# Shaping a nanobody against TCHQD

TCHQD is a glutathione S-transferase family protein from *Arabidopsis thaliana*. The site of interest is mostly helical, edged by a strand and loops, and mixes glutamates and arginines with a few hydrophobic side chains.

Target sequence: MQLYHHPYSIDSQRVRLALEEKGIDYTSYHVNPITGKHMDPSFFRMNPNAKLPVFRNGSHIILDTIEIIEYLERIAEVSSGIEDATFNREVVEWMRKIREWESKLFTLAHIPDNRRLYVSKFLRMVVIARMAESPDLASAYHRKLREAYDTEDKLKDPGALRRSKDHLLRLLDEVETKLEGTTYLAGNEFSMADVMLIPVLARLSLLDLEEEYISSRKNLAEYWALVRRRPSYKKVIGRYFNGWRKYATLVKTWMFVRVRSLLRKY

Starting nanobody: QVQLQESGGGLVQPGGSLRLSCAASGFTFSDYAMSWVRQAPGEGREWVSSISSSGGSTYYADSVKGRFTIARDNVKNTLYLLMDSLKSDDTAVYYCARDYRYSGWYKPYFDSWGQGTQVTVSS

Predicted structure:
Amino acid sequence: MQLYHHPYSIDSQRVRLALEEKGIDYTSYHVNPITGKHMDPSFFRMNPNAKLPVFRNGSHIILDTIEIIEYLERIAEVSSGIEDATFNREVVEWMRKIREWESKLFTLAHIPDNRRLYVSKFLRMVVIARMAESPDLASAYHRKLREAYDTEDKLKDPGALRRSKDHLLRLLDEVETKLEGTTYLAGNEFSMADVMLIPVLARLSLLDLEEEYISSRKNLAEYWALVRRRPSYKKVIGRYFNGWRKYATLVKTWMFVRVRSLLRKY
Amino acid sequence: QVQLQESGGGLVQPGGSLRLSCAASGFTFSDYAMSWVRQAPGEGREWVSSISSSGGSTYYADSVKGRFTIARDNVKNTLYLLMDSLKSDDTAVYYCARDYRYSGWYKPYFDSWGQGTQVTVSS
């Protein structure tokens, strides 16, 4: 089993948490979206949405995060002999609800203006070049180009940013209320609902927003402290939030962008 | 209100082809796996084919594998079944069904159904 992912991608973290919690072995391939490697024609043929993660088991390729999680649940069920243990209507309902929050716009709104505009312009140039090189993929690349422009327009729209924040606040309030009665999101046992939520909380931590969004909610704060002690969290997320790895990733990405800008004259 | 509306059924000769459509509304279509289920006269419902929420994975009953193709358009919120090389055994009412899960390949959990469209294959 193979996973193409990035350690800071929310959906990549969701799939990796599921793999680790289920004890499923996999081969990890890192793909940095900022460098535009996810737009390379060979990767794009496998993944026409140019989104991470990409899960592969032999000839079977799964691109949707929740479809991957359901596949992993089936594999774990077969291996352990546990029947129907994975179906829980409440778990599926939480996964849908948590996925509806759009993290990309929220994250980009917390990056300094000069950096997010520069990266967006670079990605548009990469997409245009790839369209010219691979005409058979042109409609898919055009869709990605349109998505980039749409995101840039939303970043200029205060209403879109406010709606994203309000959506997150409503989601966290629902979680806070649920956690009054249960240890985990869908009951007293860890489930795939928690796998969907934990990377959202980790993103807020990465953006230095814990105090505003997490610590202000007593039950959520206790939950956040609890889930960070899990071995799966430490391996998938905690390892990459330490200063050395975080710093190294930022420096490598910055140097890549800077060198390409100088060499390609903008 | 979840609504599933099948169309495209009819009378066809053996070896012929039909394309069934199912228009979906009242829910986020791309969040659900979808299936075709058929019921021949006097028989129980038989699963025919399923497609994952994204459309990336498709599954077929052995009786239709190689002859039928399931597809979906998540922009138009429409499910399709292309039926080729039709046999008299394919005569049934065909139902569009919503699976509560995303993947659609493991013990489907159907929570909503269409009214069905009649397919008749007769010589």
């Amino acid at each position: 089993m193979q996973l193409y992912h990035h350690p800071y991608s929310i959906d990549s973290q969701r799939v990796r948490l599921a793999l680790e919690e289920k004890g499923i072995d996999y081969t990890s391939y890192h793909v940095n979206p900022i460098t535009g490697k996810h737009m390379d024609p060979s990767f794009f043929r496998m993944n026409p949405n140019a989104k991470l993660p990409v899960f592969r088991n032999g000839s079977h390729i799964i691109l949707d995060t929740i479809e991957i999680i359901e596949y992993l649940e089936r594999i774990a069920e077969v291996s352990s002999g546990i029947e129907d243990a994975t179906f829980n209507r409440e778990v599926v309902e939480w996964m849908r609800k948590i996925r509806e929050w759009e993290s990309k716009l929220f994250t980009l709104a917390h990056i300094p203006d000069n950096r997010r505009l520069y990266v967006s312009k670079f990605l548009r140039m990469v997409v245009i070049a790839r369209m010219a090189e691979s005409p058979d993929l042109a409609s898919a690349y055009h869709r990605k180009l349109r998505e980039a422009y749409d995101t840039e327009d939303k970043l200029k729209d205060p209403g879109a940013l406010r709606r994203s924040k309000d959506h997150l606040l409503r989601l966290l309030d629902e979680v806070e209320t649920k956690l009054e009665g249960t240890t985990y999101l869908a009951g007293n046992e860890f489930s795939m609902a928690d796998v969907m939520l934990i990377p959202v909380l980790a993103r807020l931590s990465l953006l230095d927003l814990e105090e505003e969004y997490i610590s202000s909610r007593k039950n959520l704060a206790e939950y956040w402290a609890l889930v960070r002690r899990r071995p799966s969290y430490k391996k998938v997320i905690g390892r990459y939030f330490n200063g050395w790895r975080k710093y190294a990733t930022l420096v490598k990405t910055w140097m890549f962008v800077r060198v390409r800008s100088l060499l390609r004259k903008y | 209100q979840v609504q599933l509306q099948e169309s495209g059924g009819g009378l066809v000769q053996p070896g012929g082809s039909l394309r069934l459509s199912c228009a979906a509304s009242g829910f986020t279509f791309s969040d659900y796996a979808m299936s075709w289920v058929r019921q021949a006269p006097g028989e129980g419902r038989e699963w025919v084919s399923s497609i994952s929420s994204s459309g990336g994975s498709t599954y077929y009953a052995d009786s239709v594998k190689g002859r039928f193709t399931i597809a979906r358009d998540n922009v138009k919120n429409t499910l399709y079944l292309l039926m080729d090389s039709l046999k008299s055994d394919d005569t049934a009412v065909y139902y569009c069904a919503r699976d509560y899960r995303y993947s659609g390949w493991y013990k489907p959990y159907f929570d909503s159904w269409g009214q069905g469209t009649q397919v008749t294959v007769s010589s």

Every structure and outcome here is a computer prediction, with no binding measured. A script picks the swaps, and each step is compared with the parent, the best design so far. Numbering runs sequentially along each chain, not by an antibody scheme.

## Step 1: D31Y and Y106S

The binder's Asp31, in CDR1, rests against target Arg96, close to the similarly charged Glu100. Tyr106, in CDR3, touches target Arg74 and hydrogen-bonds to Glu77.

With both swapped, the design ranks far worse and has no reliable pose. Losing the ring at 106 or crowding position 31 could be responsible.

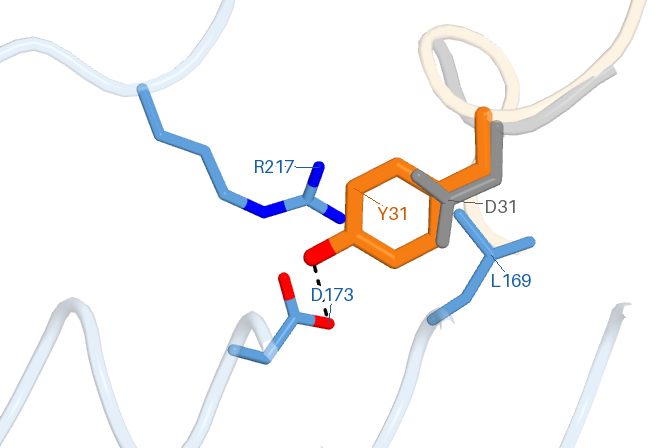
D31Y with the parent overlaid on the new pose, showing the old side chain in gray, the new in orange, and target Leu169, Asp173 and Arg217 in blue. The close-ups each come from a single predicted structure, whose polar contacts are dashed; the description keeps to bonds found in a majority of the models.

## Step 2: D31S and Y100W

Here Asp31 becomes serine and CDR3's Tyr100 becomes tryptophan. The tyrosine lies against target Phe87, Arg89 and Val92 and hydrogen-bonds to Glu93.

Predicted affinity hardly moves, so the parent stays. Ser31 adds a backbone hydrogen bond with target Arg96, while Trp100 gains Asn88 but loses Phe87 and Glu93. These changes may cancel.

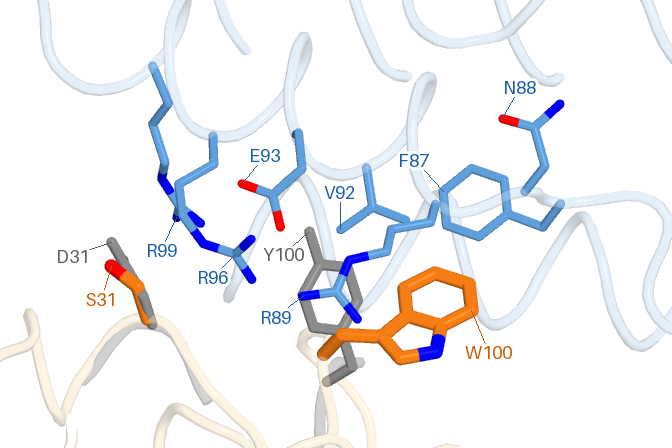
Y100W and D31S beside target Phe87, Asn88, Arg89, Val92, Glu93 and Arg96.

## Step 3: Y102R, K107Y and Y109M

All three swaps fall in CDR3. Tyr102 nestles against target Ile66, Glu70 and Arg96, Lys107 grazes target Asp84, and Tyr109 meets target Phe87 and Arg89.

The variant scores far below the parent and cannot be placed with confidence. An arginine at 102 might be repelled by target Arg96, though the other swaps could contribute.

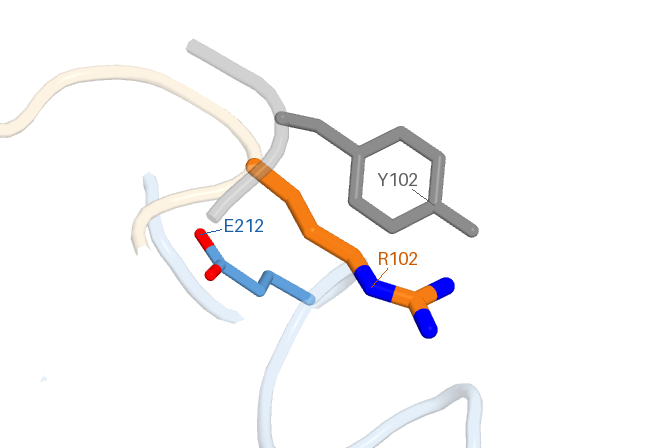
Y102R with the parent overlaid on the new pose, alongside target Glu212.

## Step 4: D31T, S35N, Y100W and G104S

Asp31, beside target Arg96, and Tyr100, on the target patch around Val92, change again. Neither Ser35 in CDR1 nor Gly104 in CDR3 has a lasting contact.

This design ranks better and becomes the parent. Thr31 hydrogen-bonds to target Arg96 through both backbone and side chain, and Trp100 covers target Phe87, Asn88, Arg89 and Val92. Elsewhere, binder Ser103 loses a hydrogen bond to Glu70, and binder Arg98 approaches the target's positive Arg89. Threonine's extra bond may explain the advance over step 2, but Asn35 and Ser104 could shape the loops without touching the target.

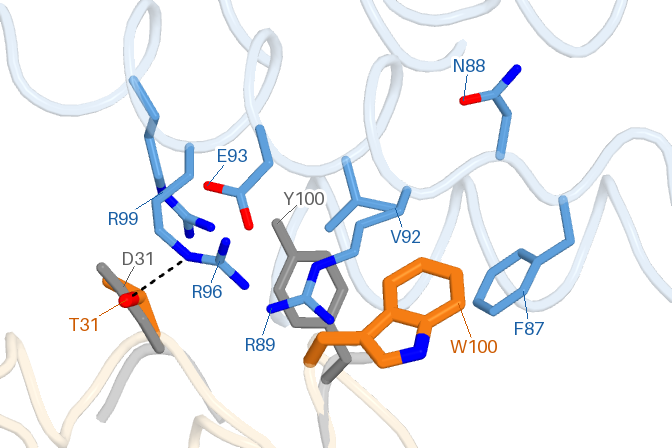
Y100W and D31T with target Phe87, Asn88, Arg89, Val92 and Arg96.

## Step 5: S52H and W100M

Ser52, in CDR2, hydrogen-bonds to target Glu67, while Trp100 spreads over the target's Val92 patch.

Predicted affinity falls sharply, and no dependable pose emerges. Histidine may be too bulky beside Glu67, and methionine lacks tryptophan's broad, flat face.

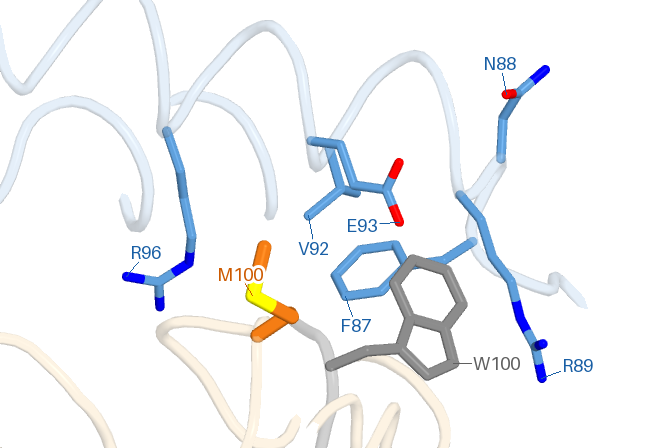
W100M among target Phe87, Asn88, Arg89, Val92 and Arg96.

## Step 6: T31S and Y106W

In the parent, Thr31 bonds to target Arg96 and Tyr106 leans on target Arg74.

The pair scores above the parent and is carried forward. Ser31 gives up the side-chain bond but keeps the backbone one, and Trp106 reaches target Glu70 as well as Arg74. A wider ring across those long side chains is the likelier benefit, although neither swap is tested alone.

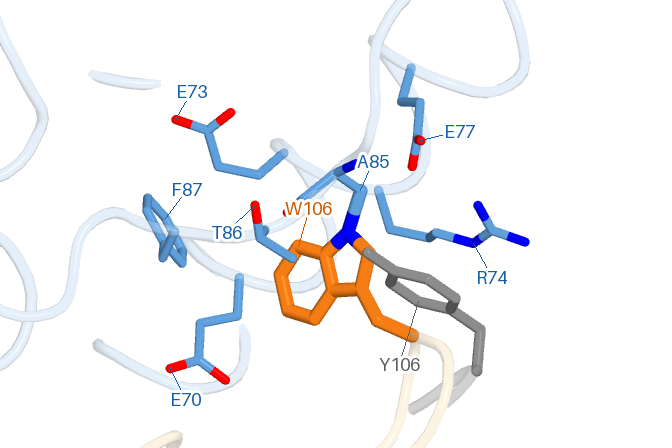
Y106W with target Glu70, Glu73, Arg74, Glu77 and Phe87.

## Step 7: W100V and S103N

Trp100 now sits on target Asn88, Arg89 and Val92. Ser103, also in CDR3, has a backbone hydrogen bond with target Glu70.

The design ranks worse and is dropped. Val100 touches target Phe87 instead of Asn88, and Asn103 reaches target Glu67. Binder Lys107 gains a salt bridge to Asp84, but Ser31 and Tyr102 lose packing against target Arg96 and Val92, respectively. The smaller valine may loosen the center of the interface.

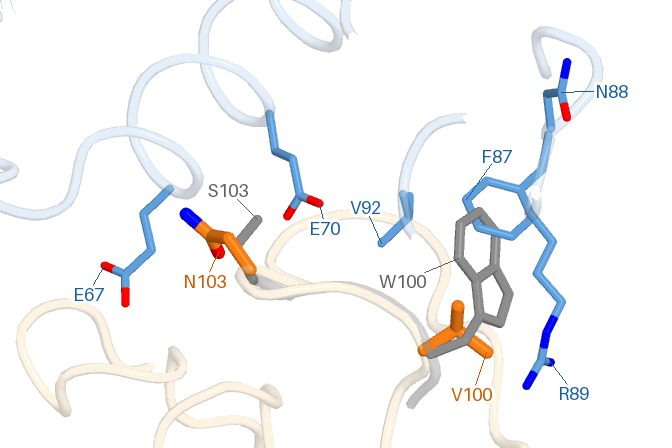
W100V and S103N with target Glu67, Glu70, Phe87, Arg89 and Val92.

## Step 8: S52R and Y102V

Ser52 bonds to target Glu67, and Tyr102 fits against target Ile66, Val92 and Arg96.

This variant ranks far worse, with its placement uncertain. Arginine complements Glu67 in charge but may not fit there, and valine probably cannot fill the tyrosine's space.

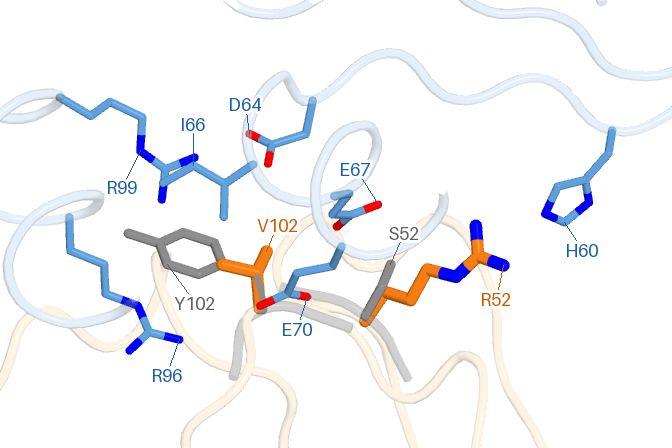
Y102V and S52R with target Ile66, Glu67, Glu70 and Arg96.

## Step 9: S50T and W105Y

CDR2's Ser50 makes no consistent contact, while CDR3's Trp105 lies against target Tyr71 and Arg74.

The result is roughly level with the parent, which stays. Thr50 remains off the target. Tyr105 keeps both partners, adding Glu70 and a backbone hydrogen bond with Arg74, so the smaller ring appears sufficient.

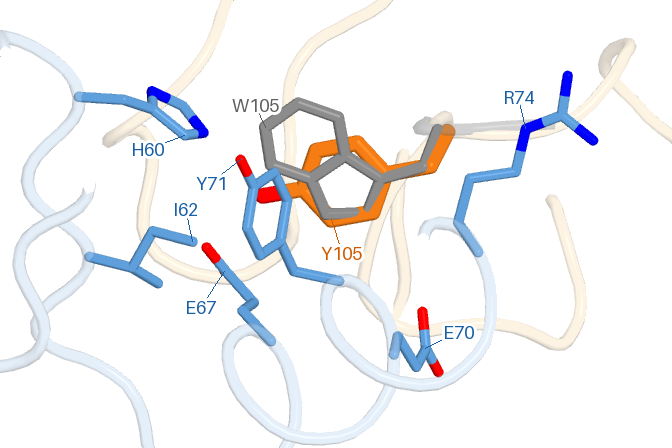
W105Y beside target Glu70, Tyr71 and Arg74.

## Step 10: S104G and W105Y

The same swap of Trp105, on target Tyr71 and Arg74, now accompanies a return to glycine at Ser104, which has no regular partner.

Predicted affinity is essentially unchanged, and neither swap is kept. Gly104 brushes target Glu70, and Tyr105 hydrogen-bonds to target Arg74 but leaves Tyr71, perhaps an even trade.

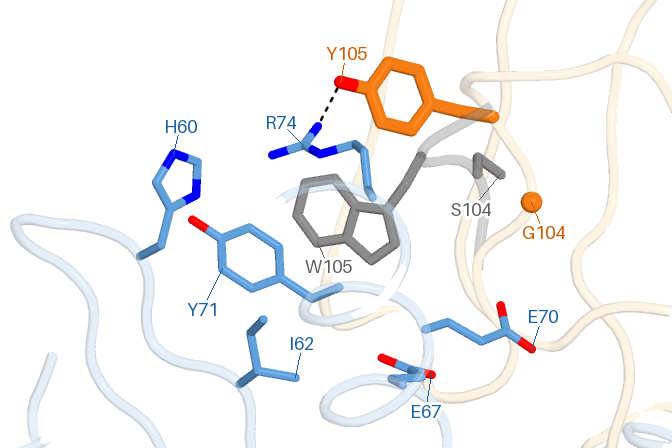
W105Y and S104G with target Glu70, Tyr71 and Arg74.

## Step 11: T28K, W105Y and Y109E

Thr28, in CDR1, skims target Glu100. Trp105 still meets target Tyr71 and Arg74, and Tyr109 no longer has a stable contact.

Predicted affinity rises, making this the new parent. Tyr105 repeats its step 9 contacts, and binder Ser103 settles against Glu70. Lys28 only skims the target, and Glu109 stays clear. Since W105Y brings no gain in earlier combinations, longer-range attraction is plausible, with Lys28 drawn to target Glu100 or Glu109 to target Arg89. The contacts do not settle it.

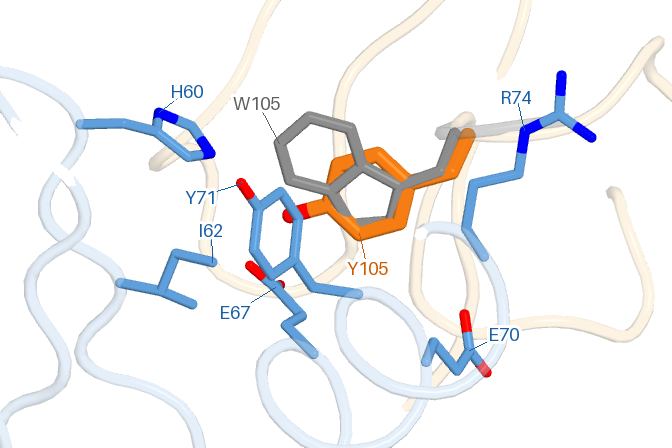
W105Y with target His60, Glu70, Tyr71 and Arg74.

## Step 12: K28T, S50Y and S57T

Lys28 lightly touches target Glu100. In CDR2, Ser50 lacks a partner and Ser57 grazes target His60.

The combination scores far below the parent. Thr28 and Tyr50 make no lasting contact. Thr57 bonds to target Glu67, but binder Ser53 and Ser54 lose hydrogen bonds to it. The bulky tyrosine may push CDR2 out of position.

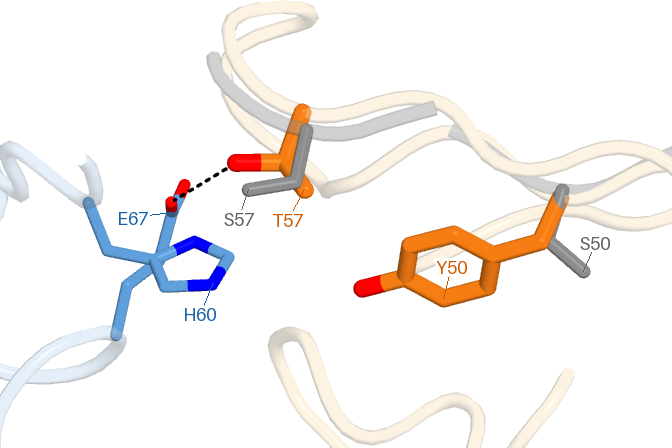
S57T and S50Y with target His60 and Glu67.

## Step 13: K28T, S57T and S104N

Lys28 and Ser57, at the fringe by target Glu100 and His60, again become threonines, now alongside a swap at the noncontacting Ser104.

The design ranks about the same, and the parent stays. Contacts at these positions are unchanged, while binder Tyr105 trades Glu70 packing for a bond to His60. This points to S50Y as the trouble in step 12 and suggests Lys28 is dispensable.

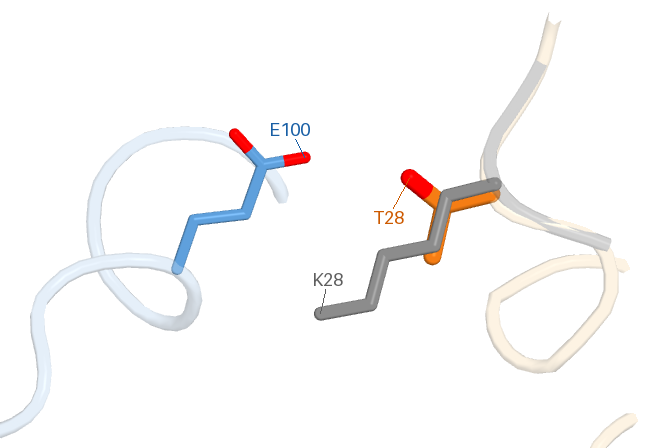
K28T beside target Glu100.

## Step 14: K28T, S53T and S57T

Those two fringe swaps now join one at CDR2's Ser53, which holds target Glu67 through backbone and side-chain hydrogen bonds.

Predicted affinity falls. Yet Thr53 keeps these bonds and Thr28 gains one to target Glu100, so the contacts offer no explanation. Comparison with step 13 suggests the added methyl at 53 fits poorly.

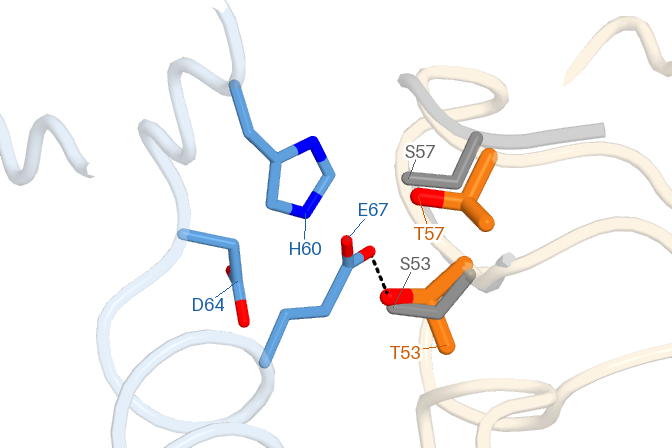
S53T and S57T with target His60, Asp64 and Glu67.

## The final design: T28K, D31S, S35N, Y100W, G104S, W105Y, Y106W and Y109E

The step 11 design is the best overall. It ranks far better than the start and has a confidently predicted interface.

Final sequence: QVQLQESGGGLVQPGGSLRLSCAASGFKFSSYAMNWVRQAPGEGREWVSSISSSGGSTYYADSVKGRFTIARDNVKNTLYLLMDSLKSDDTAVYYCARDWRYSSYWKPEFDSWGQGTQVTVSS

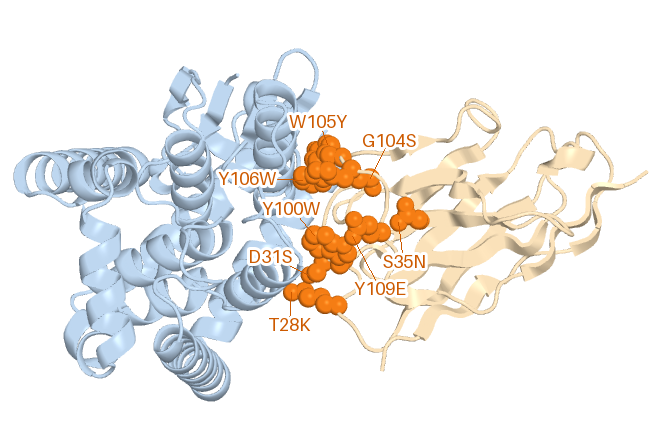
The final complex, with the target in pale blue, the binder in pale orange and side chains changed from the start as orange spheres.

## What TCHQD wants from a binder

The predictions favor small hydrogen-bonding residues in CDR1 and CDR2. Binder Ser52, Ser53 and Ser54 surround target Glu67, while serine or threonine at 31 joins binder Tyr32 against target Arg96.

In CDR3, they favor aromatics. Trp100 covers target Asn88, Arg89 and Val92, and Tyr102 meets target Ile66, Val92 and Arg96. Tyrosine or tryptophan at 105, together with Trp106, lines the target helix around Arg74. Polar support comes from Ser103 bonding to target Glu70 and Asp111 forming a salt bridge with target Arg89.

The predictions disfavor combinations that enlarge binder positions 52 or 53, put a ring at 50, or remove the ring from 100, 102 or 106. Because swaps always come in groups, these preferences are inferred patterns.